# Mutating a Helical Minibinder Against CheW

The target was CheW from Pseudomonadota, an adaptor protein in bacterial chemotaxis, and the starting design was an 87-residue minibinder. All structures and binding outcomes here are computed predictions, not measurements.

Starting design: NEELLREFYRELVRMFKNFIKKYDFDIEYSSDDELIEKMLSELREIRKPLGNPSLEEIRRRVRLWKLEDEVKKLVKKYERKLREAAQ

Target: MMNALVQTDGRRAAPALASAQQLIAEKAQYLTFMLGGEVFAIGILAIKEIIEYRGLTEVPMMPDCIRGVINLRGAVVPVMDLSARFGKHASEIGKRTCIVIVEVDTGEERQDIGVIVDAVNAVLEIAASEIEPPPAFGARIRTDFIQGMGKVDGKFVILLNVNHVLSVDEVGVLAEMGASVQASQAAAASA

Predicted structure:
Amino acid sequence: MMNALVQTDGRRAAPALASAQQLIAEKAQYLTFMLGGEVFAIGILAIKEIIEYRGLTEVPMMPDCIRGVINLRGAVVPVMDLSARFGKHASEIGKRTCIVIVEVDTGEERQDIGVIVDAVNAVLEIAASEIEPPPAFGARIRTDFIQGMGKVDGKFVILLNVNHVLSVDEVGVLAEMGASVQASQAAAASA
Amino acid sequence: NEELLREFYRELVRMFKNFIKKYDFDIEYSSDDELIEKMLSELREIRKPLGNPSLEEIRRRVRLWKLEDEVKKLVKKYERKLREAAQ
Repeated sequence: MMNALVQTDGRRAAPALASAQQLIAEKAQYLTFMLGGEVFAIGILAIKEIIEYRGLTEVPMMPDCIRGVINLRGAVVPVMDLSARFGKHASEIGKRTCIVIVEVDTGEERQDIGVIVDAVNAVLEIAASEIEPPPAFGARIRTDFIQGMGKVDGKFVILLNVNHVLSVDEVGVLAEMGASVQASQAAAASA
Repeated sequence: NEELLREFYRELVRMFKNFIKKYDFDIEYSSDDELIEKMLSELREIRKPLGNPSLEEIRRRVRLWKLEDEVKKLVKKYERKLREAAQ
């Protein structure tokens, strides 16, 4: 053993950088999920966590698409019913229902939001060349919610733009309500 | 520039140790060099398709893709620093 005492982690520093430089991903990764019998996708980099649905706490005076809040390791996270946001019936909770935690960034605010989905399916890559613009006609949901249409195995999957599913004002309300709930819980704990 | 490369190495080790602790990630290692080798190997594997994955396999893949993004940001940071030091 020649250099355990001479060893510096730095003698491996140049190979470490070179090896890390080879991590070039040209294709974006997406989580696919079911909602109302249809397949949608969200970019992986927006996702913070995926948890099983185990109920939520209703909170008054929330935007219409927000069903309540959950406690995620001490943080209060509002939960959006994406079906309701699309103008459809409220989601029905089943055995495979999950909450996908995403960070919504409006440029002015950042807010972690849970999104109720009927089931998560897969993680897959979609090349930019396989993504078509949102449809100009016939879209069943608002086109500003759509990042694009990804072609997967001969079928199109709607790629959602998570930053557009809530308005700037809605994100602000959720941030203020989250801070208020957090402060109330902290005060109760110290009492 | 040897010092910048050592800084990158230390930052990368810290990033991987924090990741393992945060998610109780199942990797055993006996040195920082082995940690880096194993974690970069894991990140290279995230491009392979998952066939009929469980929820846990999906969660694991999501975490690794986000880690890869952080590694890329760190690489770009030090590539810039190395270029500036060479001027």

The binder's first two helices lay against the N-terminal helix of CheW, from Gly10 to Ile24. Its long third helix reached from that same region across CheW's Ile44 to Glu52 segment and the strand bearing Val120 and Val123. Each variant was made from the best design so far, called the template. Below, the residue making a contact is always the binder's, and the residue contacted is CheW's.

1. L43F, L55F and R63H altered Leu43, which rested on CheW Leu23; Leu55, on Glu52 and Cys98; and Arg63, which grazed Glu49. The variant showed reduced predicted binding. Phe55 added Ile50 and Ile51, and His63 settled against Glu49, but Phe43 lost Leu23, which may have contributed.

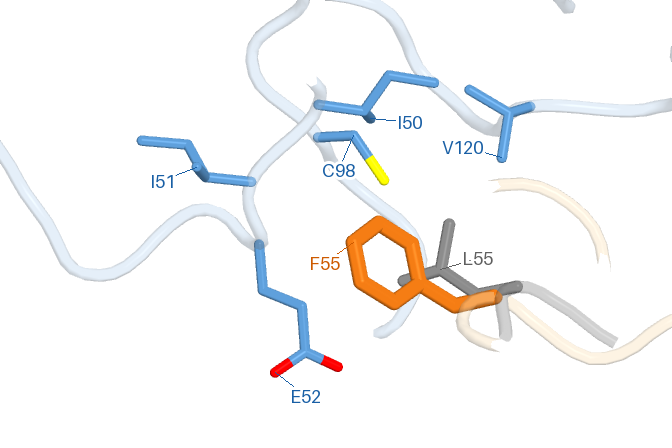
L55F beside CheW Ile50, Glu52 and Cys98, with the old side chain gray, the new one orange and target residues blue. In every panel, a dashed line is a polar contact in that particular model; a bond that most other predictions lack is treated as absent in the text.

2. L55F alone enlarged the leucine lying on CheW Glu52 and Cys98. The modelled grip was less firm than the template's. The ring again added Ile50 and Ile51, so the contacts did not explain the decline.

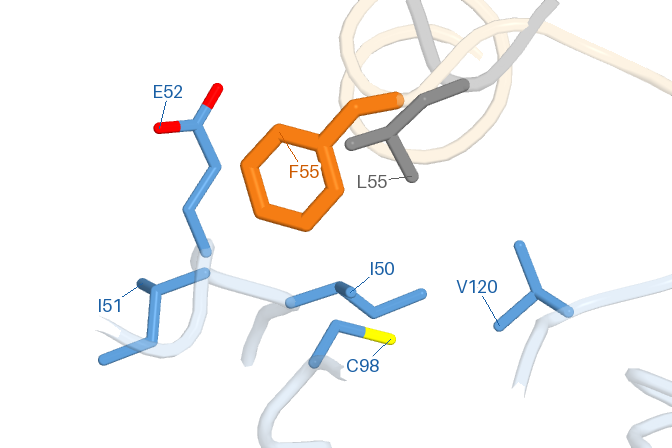
L55F with CheW Ile50, Ile51, Glu52 and Cys98.

3. L55F was combined with R61M and K66E. Arg61 had touched CheW Val123, and Lys66 had hydrogen-bonded to the backbone of Leu45 and Ile47. The prediction was far worse, and the binder could not be placed reliably. Glutamate cannot donate hydrogen bonds to backbone carbonyls, making K66E a plausible but unisolated cause.

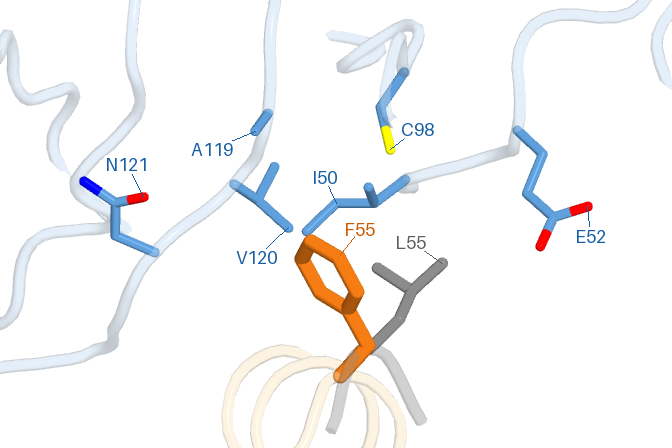
L55F, overlaid on the earlier design's pose, near CheW Ile50, Glu52 and Cys98.

4. R61K exchanged the arginine on CheW Val123 for lysine. Computed binding was about the same. Lys61 kept that contact, suggesting that either long side chain could cover the valine.

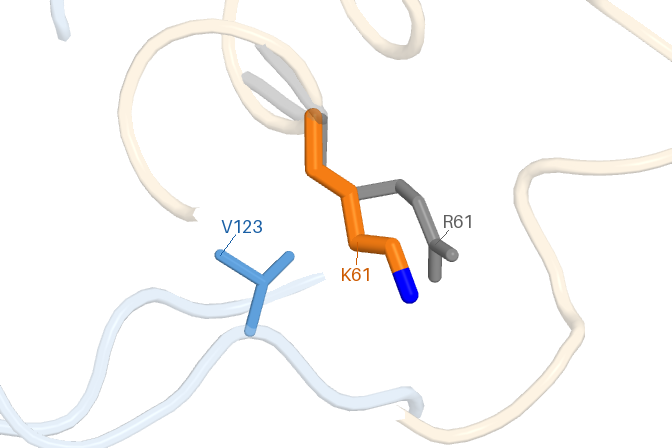
R61K beside CheW Val123.

5. I58M replaced the isoleucine against CheW Val120. It was predicted to reduce affinity. Met58 met Leu31 instead, and a branched side chain may fit the strand better.

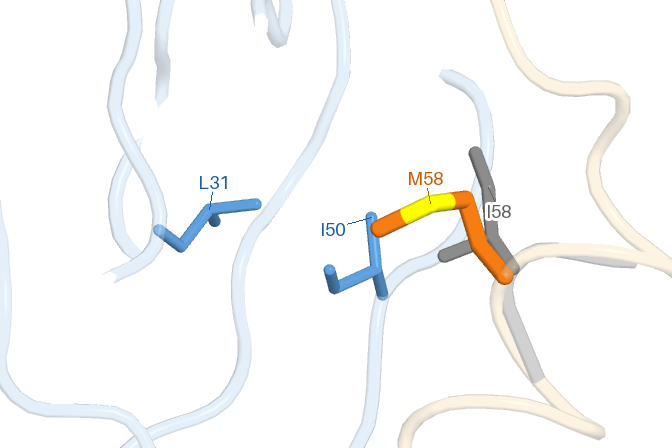
I58M near CheW Leu31 and Ile50, with the old binder overlaid on the new pose.

6. I36V, K66R and D69H changed Ile36, on CheW Ala16; Lys66, bonded to the Leu45 and Ile47 backbone; and Asp69, on Leu45. The variant showed improved predicted binding and became the template. Arg66 kept the backbone bonds and added Ile44, His69 stayed on Leu45, and Val36 drew back from Ala16. Elsewhere, Arg59 gained a salt bridge to Glu49. Broader packing and removal of a charge beside Leu45 may have helped, though no mutation was tested alone.

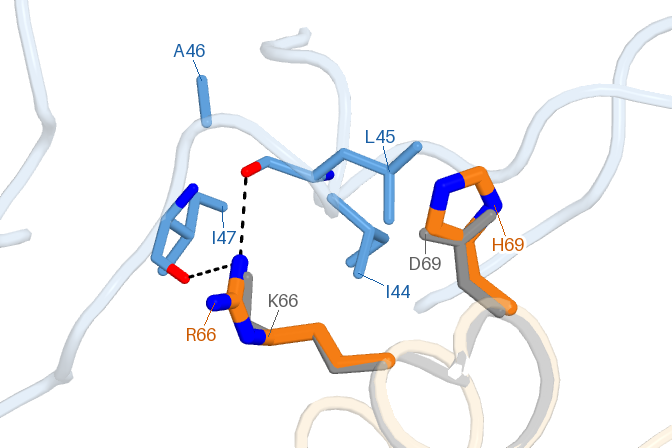
K66R and D69H along CheW Ile44 to Ile47.

7. V36F, R47F and P53E replaced Val36, which skimmed CheW Ala16; Arg47, now salt-bridged to Glu125; and Pro53, a loop residue brushing Asn121. The modelled grip was about as firm as before. Phe36 covered Arg12 and Ala16, and Phe47 covered Leu23 and Ala25, perhaps offsetting the lost salt bridge.

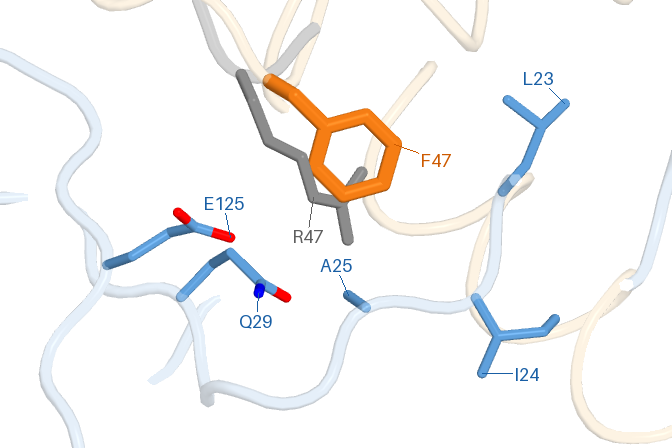
R47F among CheW Leu23, Ala25 and Glu125.

8. S31Y, L43V and E79R altered Ser31, in a loop grazing CheW Gln7; Leu43, on Leu23; and Glu79, hydrogen-bonded to Gln21. The prediction was worse than the template's. Arg79 retained a bond to Gln21, but neither Tyr31 nor Val43 held a lasting contact. Valine may have been too short to reach Leu23.

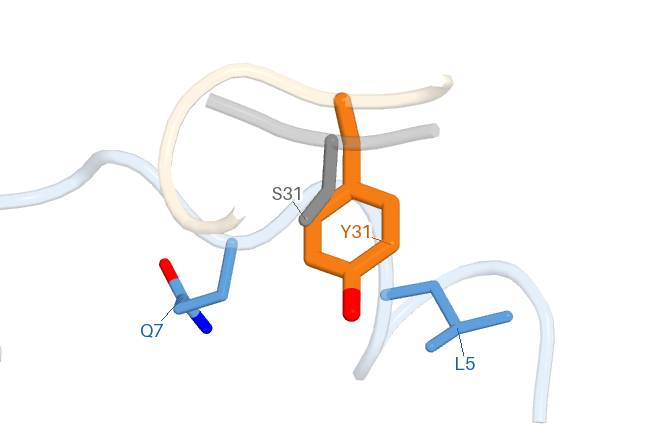
S31Y near CheW Leu5 and Gln7.

9. L43F, L55F and R63H were tried on the current template, where Leu43 touched CheW Leu23, Leu55 touched Glu52 and Cys98, and Arg63 formed a salt bridge with Glu49. They made computed binding stronger and were carried forward. Phe43 now held Leu23, Phe55 added Ile50 and Ile51, and His63 hydrogen-bonded to Glu49, while Ile58 gained Asn121 and Ala122. The contrast with variant 1 suggested that the mutations from variant 6 had changed how these side chains were seated.

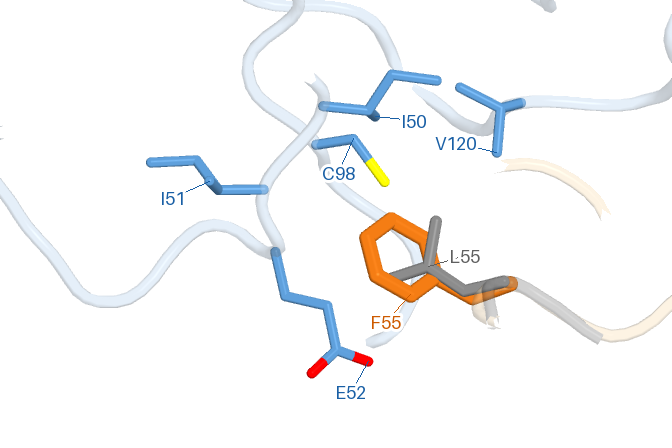
L55F with CheW Ile50, Ile51, Glu52 and Cys98.

10. D32T replaced a second-helix aspartate in marginal contact with CheW Thr8. It was predicted to roughly preserve affinity. Thr32 had no persistent partner, consistent with a position at the rim of the interface.

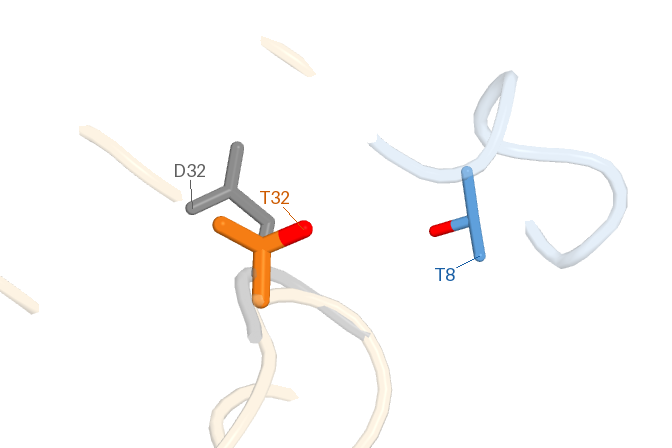
D32T near CheW Thr8.

11. R6L, E37D and R47Q changed Arg6, on CheW Gly10; Glu37, which had no regular partner; and Arg47, which lay against Leu23 and bonded to its backbone. The variant showed reduced predicted binding. Leu6 kept Gly10 and Asp37 gained a salt bridge to Arg12, but Gln47 only brushed Glu125. Losing the hold on Leu23 may have outweighed the new bridge.

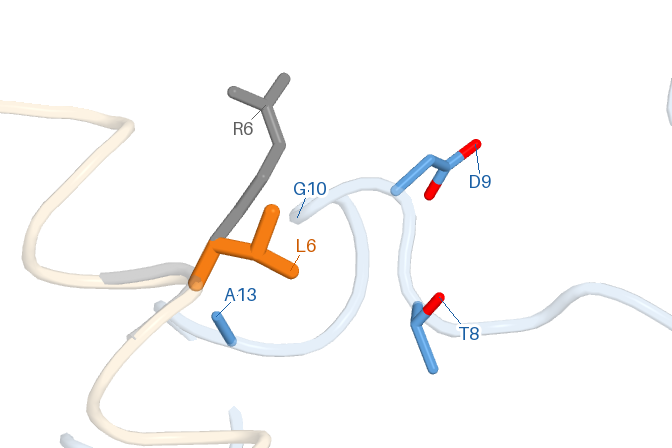
R6L beside CheW Gly10 and Ala13.

12. Y9F, R59E and L82M came together. Tyr9 had contacted CheW Thr8, Arg12, Ala13 and Ala16; Arg59 had paired with Glu49 and bonded to the Ile50 backbone; and Leu82 had grazed Leu17. The predicted grip was far less firm, and no dependable binding arrangement emerged. Repulsion between the binder's Glu59 and CheW Glu49 was a likely contributor.

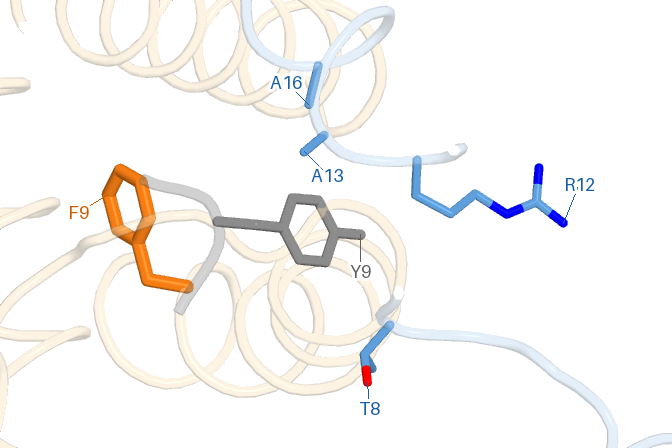
Y9F, overlaid on the earlier design's pose, with CheW Thr8, Arg12, Ala13 and Ala16.

13. F8W, R59K and H69R altered Phe8, on CheW Leu17; Arg59, bonded to Glu49 and Ile50; and His69, on Leu45. The prediction was far worse. Trp8 spread over Ala13, Ala16, Leu17 and Ala20, and Arg69 kept Leu45, but Lys59 disengaged. Positive charge alone may not replace arginine's reach and hydrogen-bonding geometry.

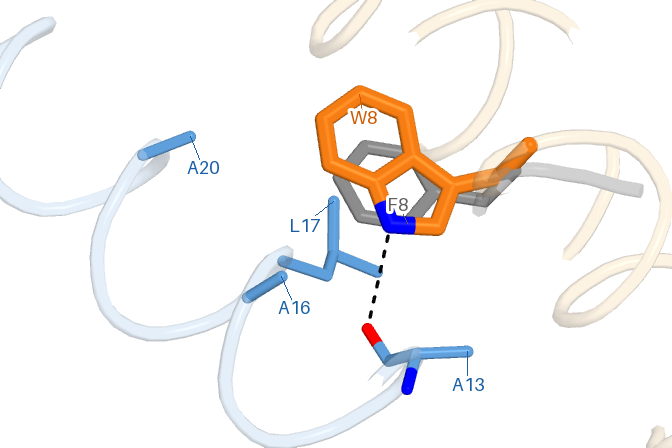
F8W with CheW Ala13, Ala16, Leu17 and Ala20.

14. I58M, R66N and E68A replaced Ile58, on CheW Val120 to Ala122; Arg66, engaged with Ile44, Leu45 and Ile47; and Glu68, which skimmed Leu23. They made computed binding far weaker. Met58 reached Leu31 and Ile50 but left Asn121, Asn66 kept only the Ile47 backbone bond, and Ala68 had no stable contact. Arg59 also lost its bonds, suggesting a disturbance along the third helix.

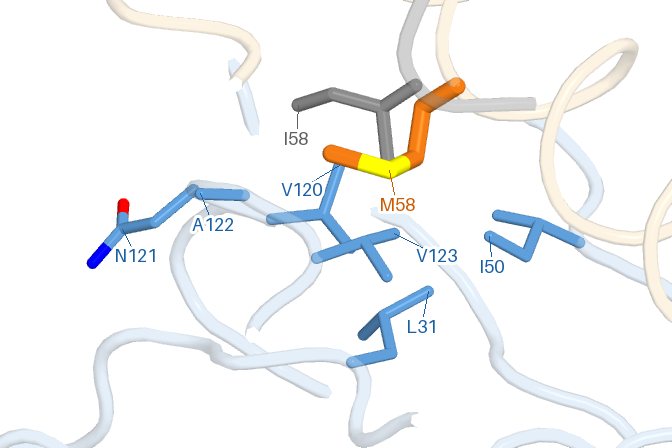
I58M among CheW Leu31, Ile50, Val120 and Ala122.

15. F55K replaced the ring spanning CheW Ile50, Ile51, Glu52 and Cys98. It was predicted to reduce affinity greatly. Lys55 retained only Cys98, probably because a slender, charged chain covered this largely nonpolar patch poorly.

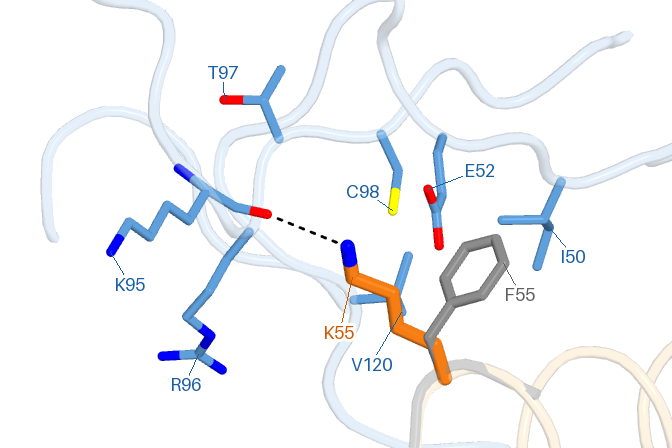
F55K near CheW Ile50, Glu52 and Cys98.

16. E68L changed the glutamate that lightly touched CheW Leu23. The variant showed improved predicted binding and became the template. Leu68 still only grazed Leu23, so its own contacts did not explain the gain. The benefit may have been indirect, since Arg47 gained a salt bridge to Glu125 and Trp65 reached Ala25.

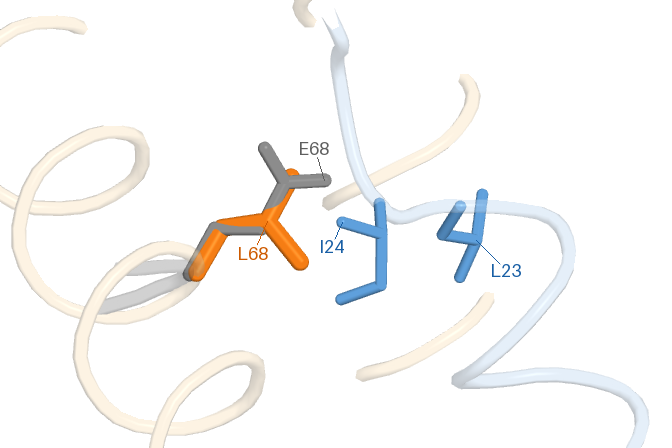
E68L beside CheW Leu23 and Ile24.

17. L5A, I58V and R59A shortened Leu5, on CheW Ala14; Ile58, on Val120 and Asn121; and Arg59, bonded to Glu49 and Ile50. The modelled grip was less firm. Ala5 touched Ala13, Val58 kept only Val120, and Ala59 rested on Ile50 without arginine's polar bonds, whose loss probably contributed.

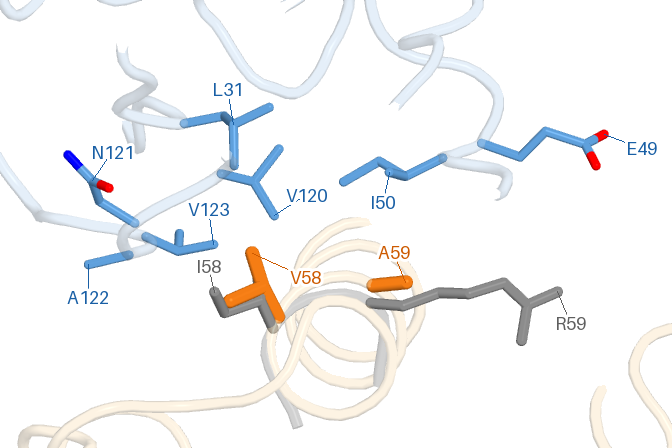
I58V and R59A with CheW Glu49, Ile50, Val120 and Asn121.

The best design was variant 16, carrying I36V, L43F, L55F, R63H, K66R, E68L and D69H. Its predicted binding was far better than the starting design's, and its interface was modelled with confidence.

Final design: NEELLREFYRELVRMFKNFIKKYDFDIEYSSDDELVEKMLSEFREIRKPLGNPSFEEIRRRVHLWRLLHEVKKLVKKYERKLREAAQ

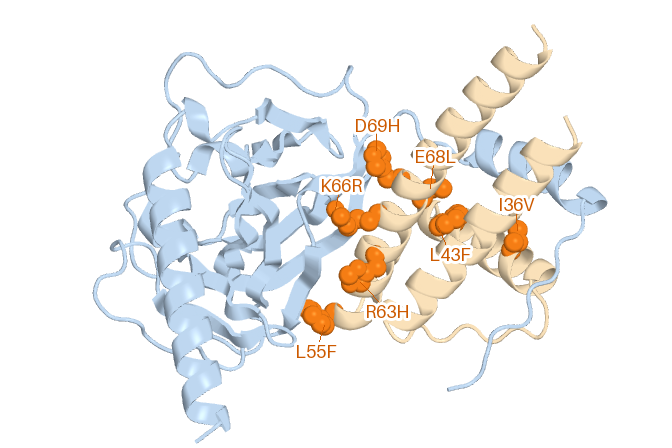
The final complex, with CheW pale blue, the binder pale orange and side chains that differ from the start as orange spheres.

The predictions favored a binder anchored by its third helix. Arginine suited position 59, where it engaged CheW Glu49 and the Ile50 backbone, and position 66, where it bonded to the backbone of Leu45 and Ile47. Isoleucine suited position 58, against Val120. Position 55 called for a hydrophobic side chain over Cys98, although phenylalanine was favored only alongside the binder's Phe43 and His63, and only after variant 6. Leucine was preferred to glutamate at 68, while 61 accepted arginine or lysine. Along CheW's N-terminal helix, the binder's Phe8, Tyr9, Leu40 and Phe43 supplied nonpolar cover.

The predictions disfavored lysine at 55 and methionine at 58. They also went against every variant that removed Arg59 or put a shorter or acidic residue at 66, though those mutations always came with others. Extra contacts did not guarantee better predicted binding, and the same mutations could fare differently on different templates.